Substitutions in a nanobody designed against a DapH/DapD/GlmU-related protein

The target is a DapH/DapD/GlmU-related protein from Bacilli.

Target sequence: VLAGVIEPPSAQPVILEDDVLIGANAVVLEGVKIGQGSVVAAGAIVTKDVPPYSVAAGIPAKVIKLIDEKTKSKTEIMQELRQL

Starting nanobody, numbered sequentially along the chain: QVQLQESGGGLVQAGSSLRLACAATGSNVSEYDFGWYRQAPGKQRGMVAIIESDGQTEYADSVKGRFTISRDNAKNTVYLQMNSLKPEDTATYYCHAQDTYGRGRRRRRSQYWGQGTQVTVSS

Predicted complex (target, then binder):
């Protein structure tokens, strides 16, 4: 019987902070954190952390829009992203 | 351990310019994504500019054409040039940095905030 080798830590969990909206069919890879208040566009593949108050889209996802205090509601943001 | 120190805020009249600086210690600024955020009392914090580790930038619509984020690797500092300031730009401005290591074992999830610098724009 083999003595156990300490396994490397398992993959880190996905973390979604408060007030996050994830679009349909988006993929968030293991270990990624989606920052507070952020939006991930439909179909995006998120391979690195998304900073707070931003909109990430694409494959691989990149920040394409920032959410400031005057930014439209998340529903309106998602509607705009559909027209890209 | 990364530490961020903001400077350059102040009280100015509308139409003026200010340049904010975020000096980083404990890390190379070229390896992080940096953002400038702002928050007025009673309002939600929002992000106004980002410069990613690869040099890509984005701006909130409310500041496009007026604000410019940049990075000086030699001084290990990220800047926010704010031109044509308006009273609605009044806020505490915060520098934010995050380590965006990809997936994998031993990935660090590090992010850092500065203490904020006040910008007040009077009419």
């Amino acid at each position: 019987v083999l003595a156990g080798v300490i396994e490397p830590p398992s993959a880190q969990p996905v973390i979604l902070e408060d007030d996050v909206l994830i679009g349909a069919n988006a993929v968030v890879l293991e270990g990624v954190k989606i920052g507070q208040g952020s939006v991930v566009a439909a179909g995006a593949i998120v391979t690195k952390d998304v900073p707070p108050y931003s909109v990430a889209a694409g494959i691989p996802a990149k920040v394409i829009k920032l959410i400031d205090e005057k930014t439209k509601s998340k529903t309106e943001i998602m509607q705009e992203l559909r027209q890209l | 351990q990364v530490q961020l120190q903001e400077s350059g805020g102040g009280l100015v009249q509308a139409g003026s310019s200010l340049r904010l600086a975020c000096a980083a210690t404990g890390s190379n600024v070229s390896e992080y994504d940096f953002g400038w955020y702002r928050q007025a009392p009673g309002k939600q914090r929002g992000m106004v500019a980002i410069i990613e580790s690869d040099g890509q930038t984005e701006y909130a619509d409310s500041v496009k054409g007026r604000f410019t984020i940049s990075r000086d690797n030699a001084k290990n500092t990220v800047y926010l040039q704010m031109n044509s300031l308006k009273p609605e730009d009044t806020a505490t401005y915060y520098c934010h940095a995050q380590d965006t290591y990809g997936r994998g074992r031993r990935r660090r999830r590090s992010q850092y905030w500065g203490q904020g610098t006040q910008v007040t724009v009077s009419s």

All structures and outcomes described here come from computation, not from experiment.

Variant 1. The binder receives phenylalanine in place of Gln111, a CDR3 residue that grazes target Glu17, Lys33 and Pro52. This is predicted to make it no more or less sticky, and the starting design is retained. The ring lies against target Asp49 through Pro52, but the pose shifts, and binder Tyr37 leaves target Pro52 and Tyr53 for Val63. Gains and losses may cancel.

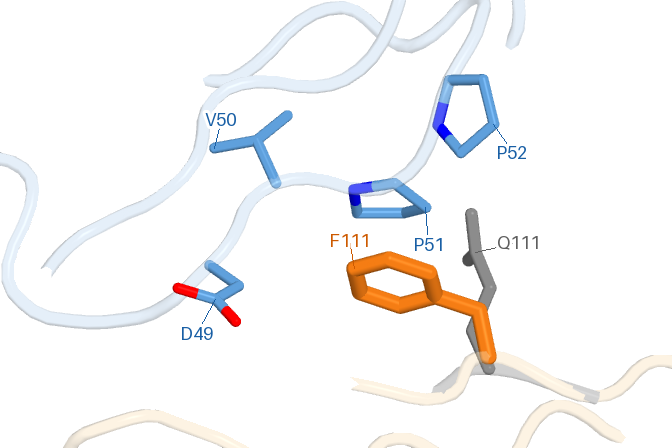
Phenylalanine (orange) in place of Gln111 (gray), with target Asp49 through Pro52 (blue) and the earlier binder superposed on the new pose. Each close-up shows one of several predicted models, with close polar atoms joined by dashes; a bond that most other predictions lack is treated as absent in the text.

Variant 2. Leucine in place of Glu58 (CDR2) accompanies tyrosine in place of Arg106 (CDR3). The glutamate rests against target Ile64 and Leu66, while the arginine has no lasting partner. The pair stabilizes the modelled complex, giving the best design so far. Leu58 covers target Val63 through Leu66, Tyr106 brushes target Gln12, and binder Asp33 loses its salt bridge to target Lys48. Leucine plausibly suits this largely nonpolar strand better than a carboxylate does, although the two substitutions are not separated here.

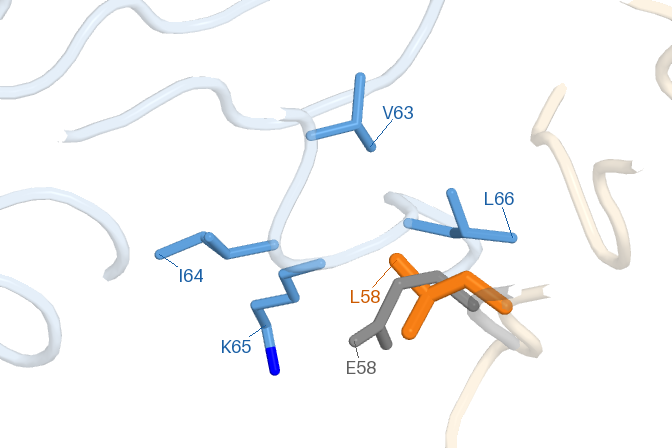
Leucine in place of Glu58, with target Val63 through Leu66.

Variant 3. Isoleucine in place of Leu58, which spans target Val63 through Leu66, joins valine in place of Tyr106, near target Gln12. This form is predicted to perform worse than the best design so far and is dropped. Ile58 reaches only target Val63 and Leu66, while Val106 still skims Gln12. Branching closer to the backbone may fit the strand less well, but the valine could also contribute.

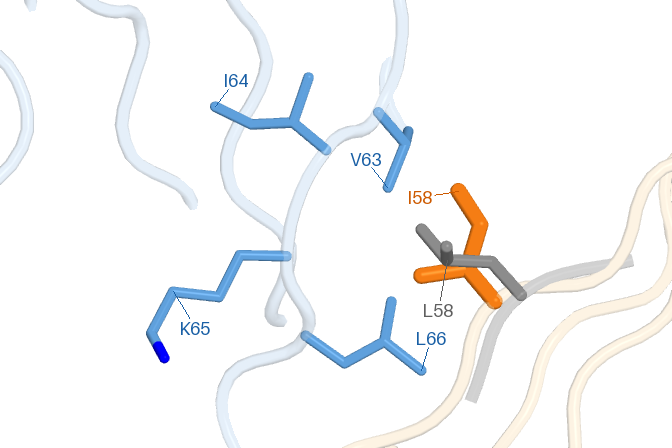
Isoleucine in place of Leu58, with target Val63 through Leu66.

Variant 4. The binder carries lysine in place of Tyr106, whose contact with target Gln12 is marginal. With this substitution, binding is expected to stay about the same, and tyrosine is kept. Lys106 finds no consistent partner. Since restoring a positive charge here costs little, the gain in variant 2 probably owes more to Leu58.

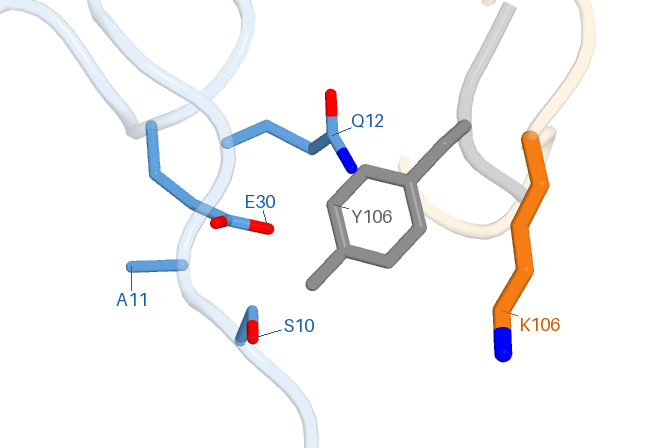
Lysine in place of Tyr106, with target Ser10, Ala11, Gln12 and Glu30.

Variant 5. Lysine stands in place of Gln111, which in the best design so far hydrogen-bonds to target Glu17. The prediction is a far worse binder, and the substitution is discarded. Lys111 only grazes target Lys33 and does not pair with Glu17, while binder Gln44 loses contact with target Tyr53. An unpaired positive charge beside another lysine may explain the penalty.

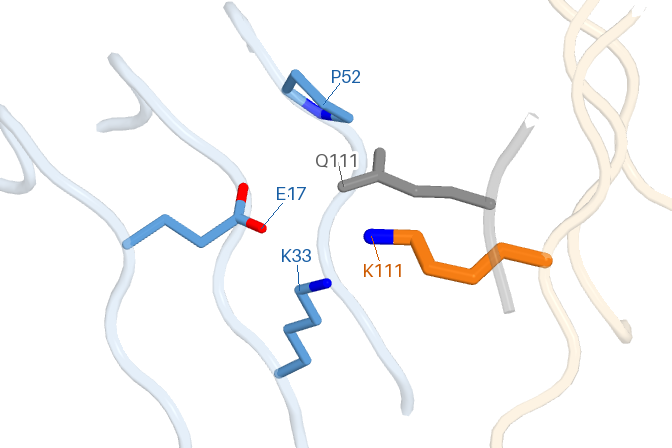
Lysine in place of Gln111, with target Glu17, Lys33 and Pro52.

Variant 6. CDR3 receives serine in place of Arg109, which lies against target Pro13, Ile15 and Lys33 and hydrogen-bonds with Pro13 and Lys33. According to the model, recognition probably remains intact, and the best design so far is unchanged. Ser109 makes no persistent contact, but binder Gln98 gains a hydrogen bond to the backbone of target Asp49. The arginine's contacts appear dispensable or readily offset.

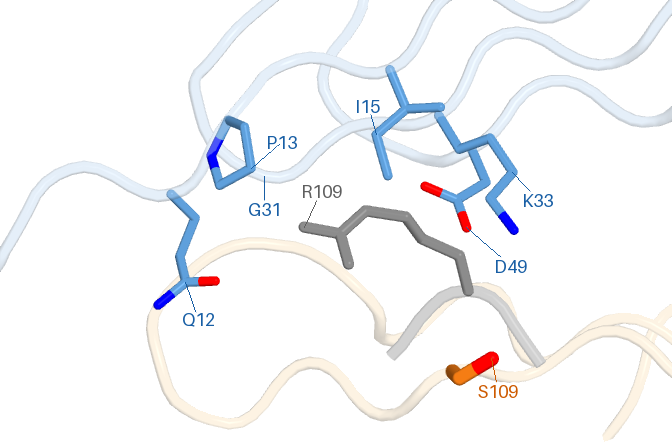
Serine in place of Arg109, with target Gln12, Pro13, Ile15, Gly31, Lys33 and Asp49.

Variant 7. Leucine in place of Glu52 (CDR2) is combined with phenylalanine in place of Gln98 (CDR3). The glutamate skims target Val63, and the glutamine rests on target Pro51. The pair renders the binder less sticky in the model and is not kept. Leu52 has no stable partner, Phe98 still meets only Pro51, and binder Tyr37 loses its hydrogen bond to the backbone of target Pro52. The added nonpolar bulk seems to gain little, and either substitution could be responsible.

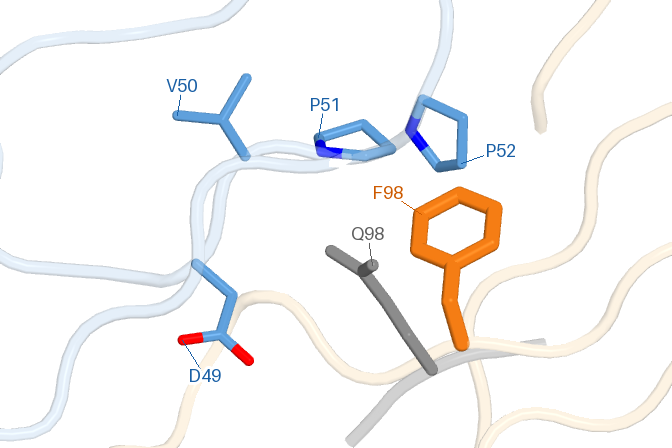
Phenylalanine in place of Gln98, with target Asp49 through Pro52.

Variant 8. Proline in place of Leu58, on the target's Val63 to Leu66 strand, comes with isoleucine in place of Tyr101, a CDR3 residue without regular target contact. The computed outcome is a strongly destabilized complex, and both are discarded. No reliable binding pose emerges, so contacts cannot be assigned. Proline lacks a backbone amide hydrogen and might distort CDR2, though its effect is not isolated.

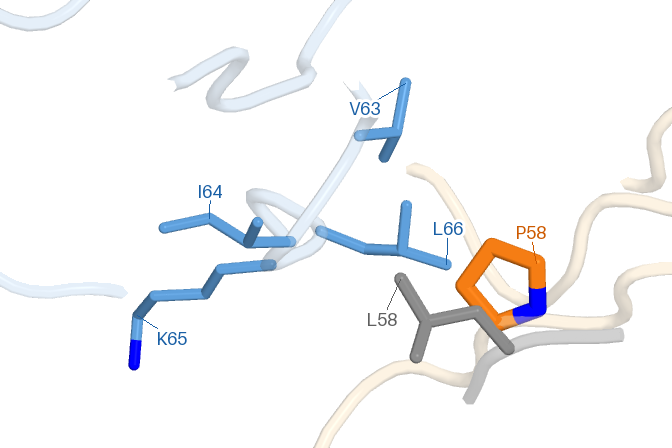
Proline in place of Leu58, with target Val63 through Leu66.

Variant 9. Leucine is introduced in place of both Tyr59 (CDR2) and Tyr106, which lightly contact target Leu66 and Gln12, respectively. Predicted performance is on a par with the best design so far, which is retained. Leu59 still brushes Leu66, Leu106 has no settled contact, and binder Arg109 loses several interactions. Neither aromatic ring appears essential.

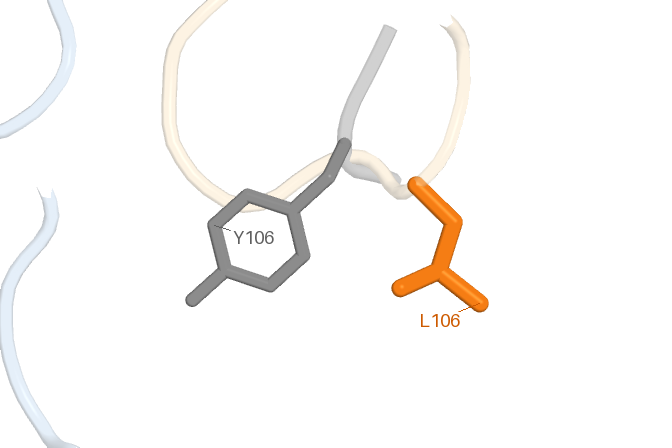
Leucine in place of Tyr106, with the earlier binder superposed on the new pose and no target residue close enough to draw.

Variant 10. The binder has lysine in place of Arg109, the partner of target Pro13, Ile15 and Lys33. Binding is expected to remain much the same, and arginine stays. Lys109 does not hold those contacts, while binder Gln98 and Arg103 gain hydrogen bonds to the target backbone at Asp49 and Glu30, respectively. The rest of CDR3 may compensate.

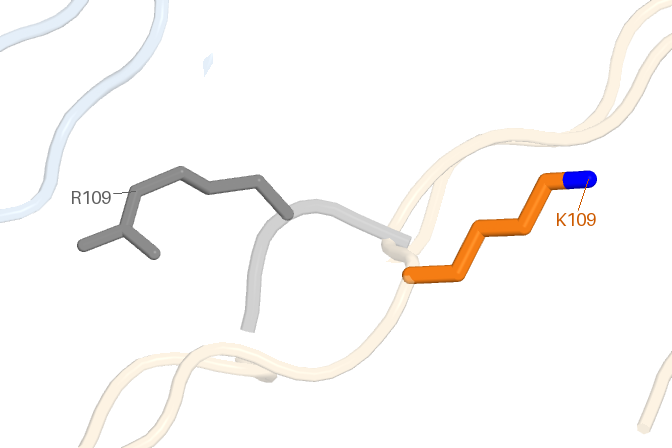
Lysine in place of Arg109, with the earlier binder overlaid on the new pose.

Variant 11. CDR3 carries tyrosine in place of Arg108, which has no lasting target contact. The prediction is no appreciable change in binding, and the substitution is not adopted. Tyr108 only brushes target Lys33 and Asp49, and neighboring Arg109 of the binder loses some contacts. The ring probably buries too little surface to matter.

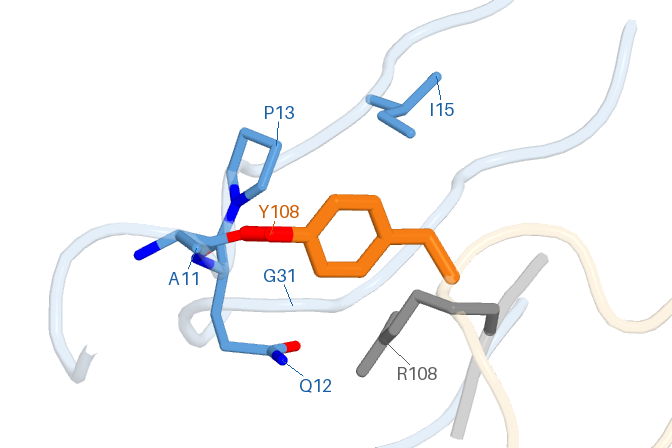
Tyrosine in place of Arg108, with target Ala11, Gln12, Pro13, Ile15 and Gly31.

Variant 12. Phenylalanine in place of Tyr106 removes the hydroxyl from a side chain that just reaches target Gln12. The model suggests that recognition is left intact, and tyrosine is retained. Phe106 makes no sustained contact, so the hydroxyl seems to contribute little.

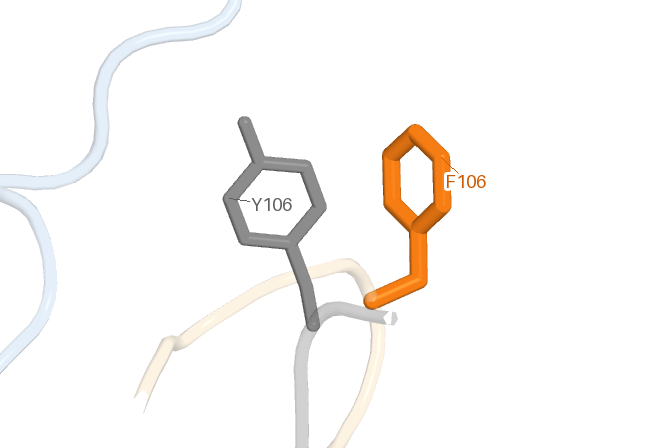
Phenylalanine in place of Tyr106, with the earlier binder overlaid on the new pose.

Variant 13. CDR2 receives phenylalanine in place of Leu58 and histidine in place of Tyr59. The leucine covers target Val63 through Leu66, and the tyrosine grazes Leu66. Together the substitutions are predicted to render the binder far less sticky, and they are dropped. The model yields no dependable pose to explain this. A rigid ring at position 58 may be too bulky, but a role for the histidine cannot be excluded.

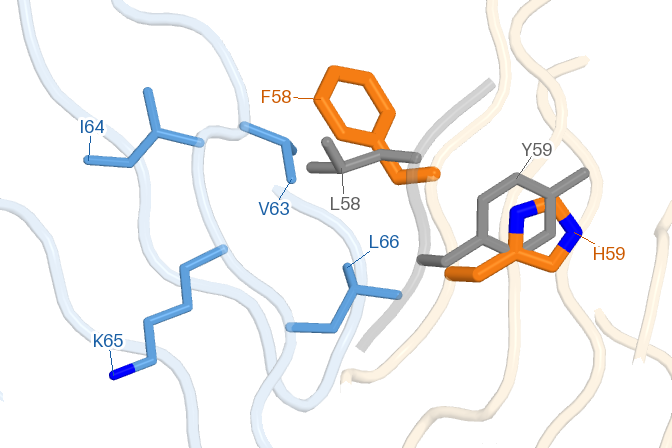
Phenylalanine in place of Leu58 and histidine in place of Tyr59, with target Val63 through Leu66.

Variant 14. Proline stands in place of Arg109, which engages target Pro13, Ile15 and Lys33. The computed stability of the complex is essentially unchanged, and arginine is kept. Pro109 disengages, binder Gln111 loses its bond to target Glu17, and binder Gln98 gains one to the backbone of target Asp49. Tolerance of proline suggests that the interface demands little of this part of the loop.

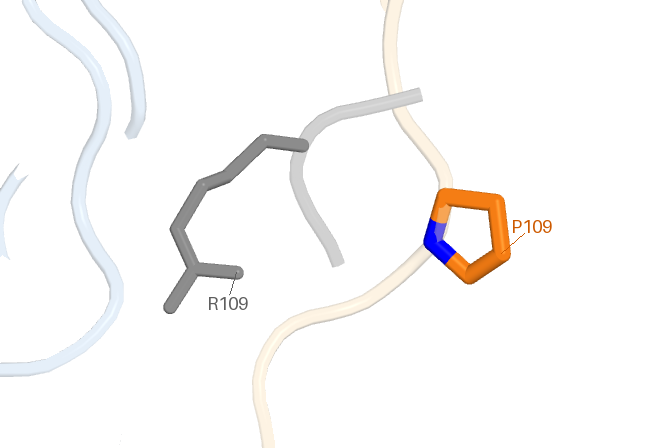
Proline in place of Arg109, with the earlier binder superposed on the new pose.

Variant 15. Glutamate in place of Arg109 reverses the charge next to target Pro13, Ile15 and Lys33. This form is predicted to perform about as well as the best design so far and does not replace it. Glu109 forms no lasting contact, even with Lys33, while binder Arg38 gains a salt bridge to target Glu69. Charge at position 109 appears unimportant.

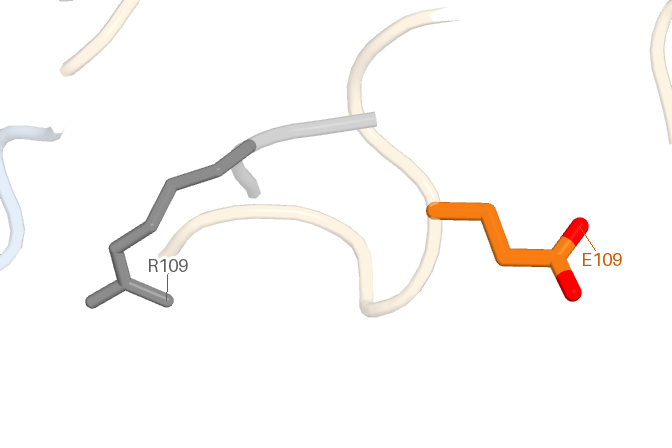
Glutamate in place of Arg109, with the earlier binder overlaid on the new pose.

Variant 16. Methionine in place of Tyr101 is paired with tyrosine in place of Arg108, both at CDR3 positions without persistent target contact. With the two introduced, binding is expected to stay about the same, and neither is kept. The new side chains also lack stable partners. Contacts gained elsewhere, from binder Gln44 to target Asp19 and binder Arg103 to target Leu29, apparently add little.

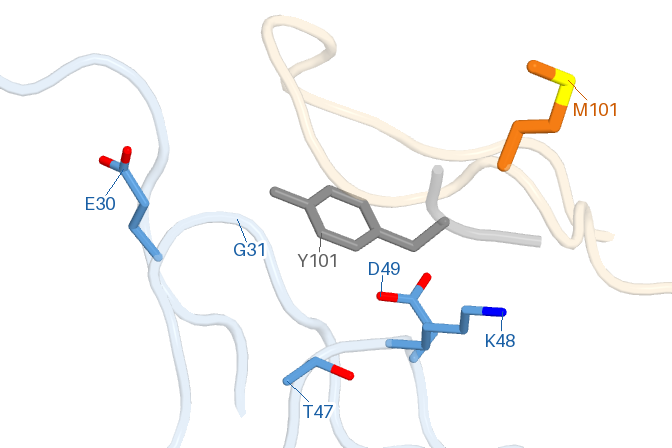
Methionine in place of Tyr101, with target Glu30, Gly31, Thr47, Lys48 and Asp49.

Variant 17. The binder takes threonine in place of Tyr106, which skirts target Gln12. The computed result is no real change in binding, so tyrosine remains. Thr106 has no regular partner, consistent with a peripheral position where size matters little.

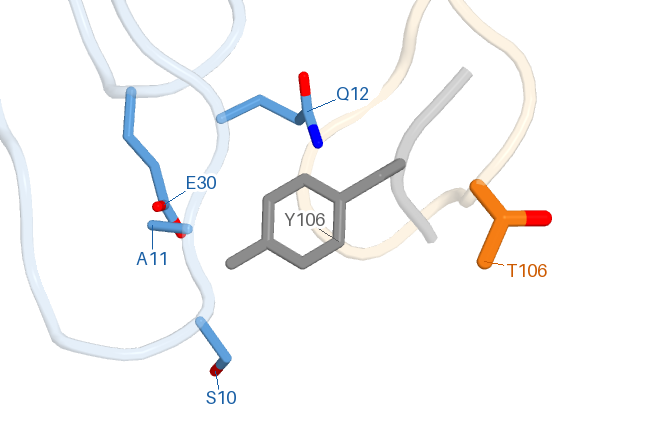
Threonine in place of Tyr106, with target Ser10, Ala11, Gln12 and Glu30.

Variant 18. Phenylalanine in place of Gln111 recurs, now in the binder carrying Leu58 and Tyr106, where the glutamine hydrogen-bonds to target Glu17. According to the model, it probably enhances recognition, and this becomes the best design so far. The ring nestles among target Glu17, Lys33, Gly35, Asp49 and Pro52. Binder Arg38 gains a salt bridge to target Glu69, and binder Gln98 a hydrogen bond to the backbone of target Asp49. Broad packing likely outweighs the lost glutamine bond. In contrast to variant 1, binder Tyr37 keeps its partners, perhaps because the earlier substitutions steady the pose.

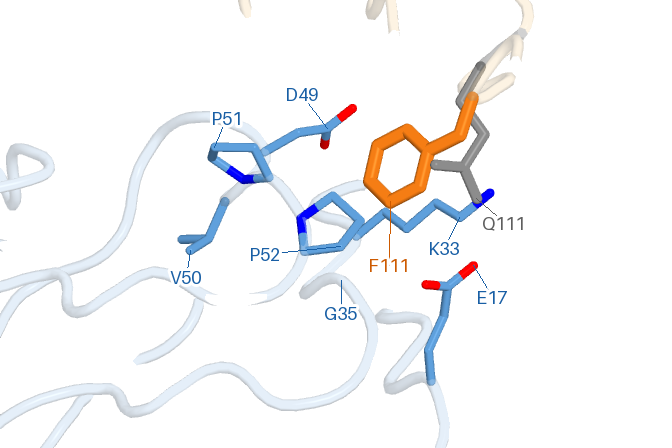
Phenylalanine in place of Gln111, with target Glu17, Lys33, Gly35 and Asp49 through Pro52.

Variant 19. Asparagine in place of Glu31 (CDR1) accompanies serine in place of Gly104 (CDR3). Neither original residue consistently meets the target. The pair leaves the modelled binder no more or less sticky and is not adopted. Asn31 remains unengaged and Ser104 only grazes target Gln12, so both probably lie outside the main interface.

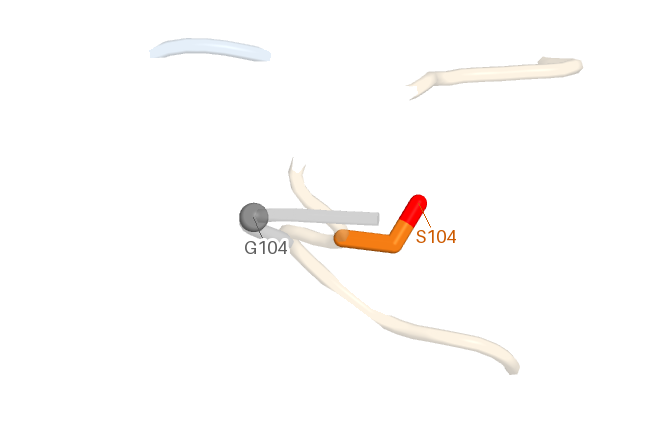
Serine in place of Gly104, with no target residue close enough to draw.

The best design overall is variant 18, which carries Leu58, Tyr106 and Phe111. It is predicted to bind far better than the starting nanobody, with moderate confidence in the modelled interface.

Final sequence: QVQLQESGGGLVQAGSSLRLACAATGSNVSEYDFGWYRQAPGKQRGMVAIIESDGQTLYADSVKGRFTISRDNAKNTVYLQMNSLKPEDTATYYCHAQDTYGRGRYRRRSFYWGQGTQVTVSS

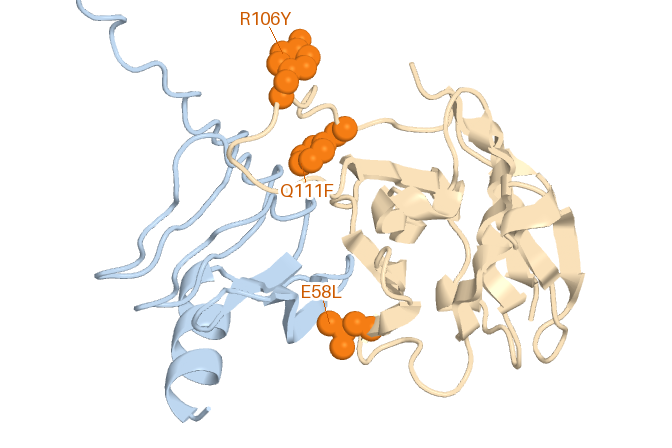
The final complex, with the target in pale blue, the binder in pale orange and side chains that differ from the start as orange spheres.

The predictions favor a binder that covers the target's Pro51 to Tyr53 loop and its Val63 to Ile67 strand with nonpolar and aromatic side chains. The nanobody framework supplies much of this surface: Tyr37, Gln44, Arg45 and Trp113 meet the loop, and Met47 bridges loop and strand. Nearby, binder Arg38 pairs with target Asp68 and Glu69, binder Asp61 with target Lys65, and binder Arg107 with target Asp49. None of these binder positions is varied, so their importance is inferred from contacts alone.

Among the varied binder positions, the predictions favor leucine at 58 against the strand and, in the background containing it, phenylalanine at 111 beside target Pro52. They disfavor lysine at 111, the double substitutions that put isoleucine, proline or phenylalanine at 58, and Leu52 combined with Phe98. Positions 106 and 109 accept chemically diverse side chains, and the changes at 31, 101, 104 and 108 bring no predicted gain.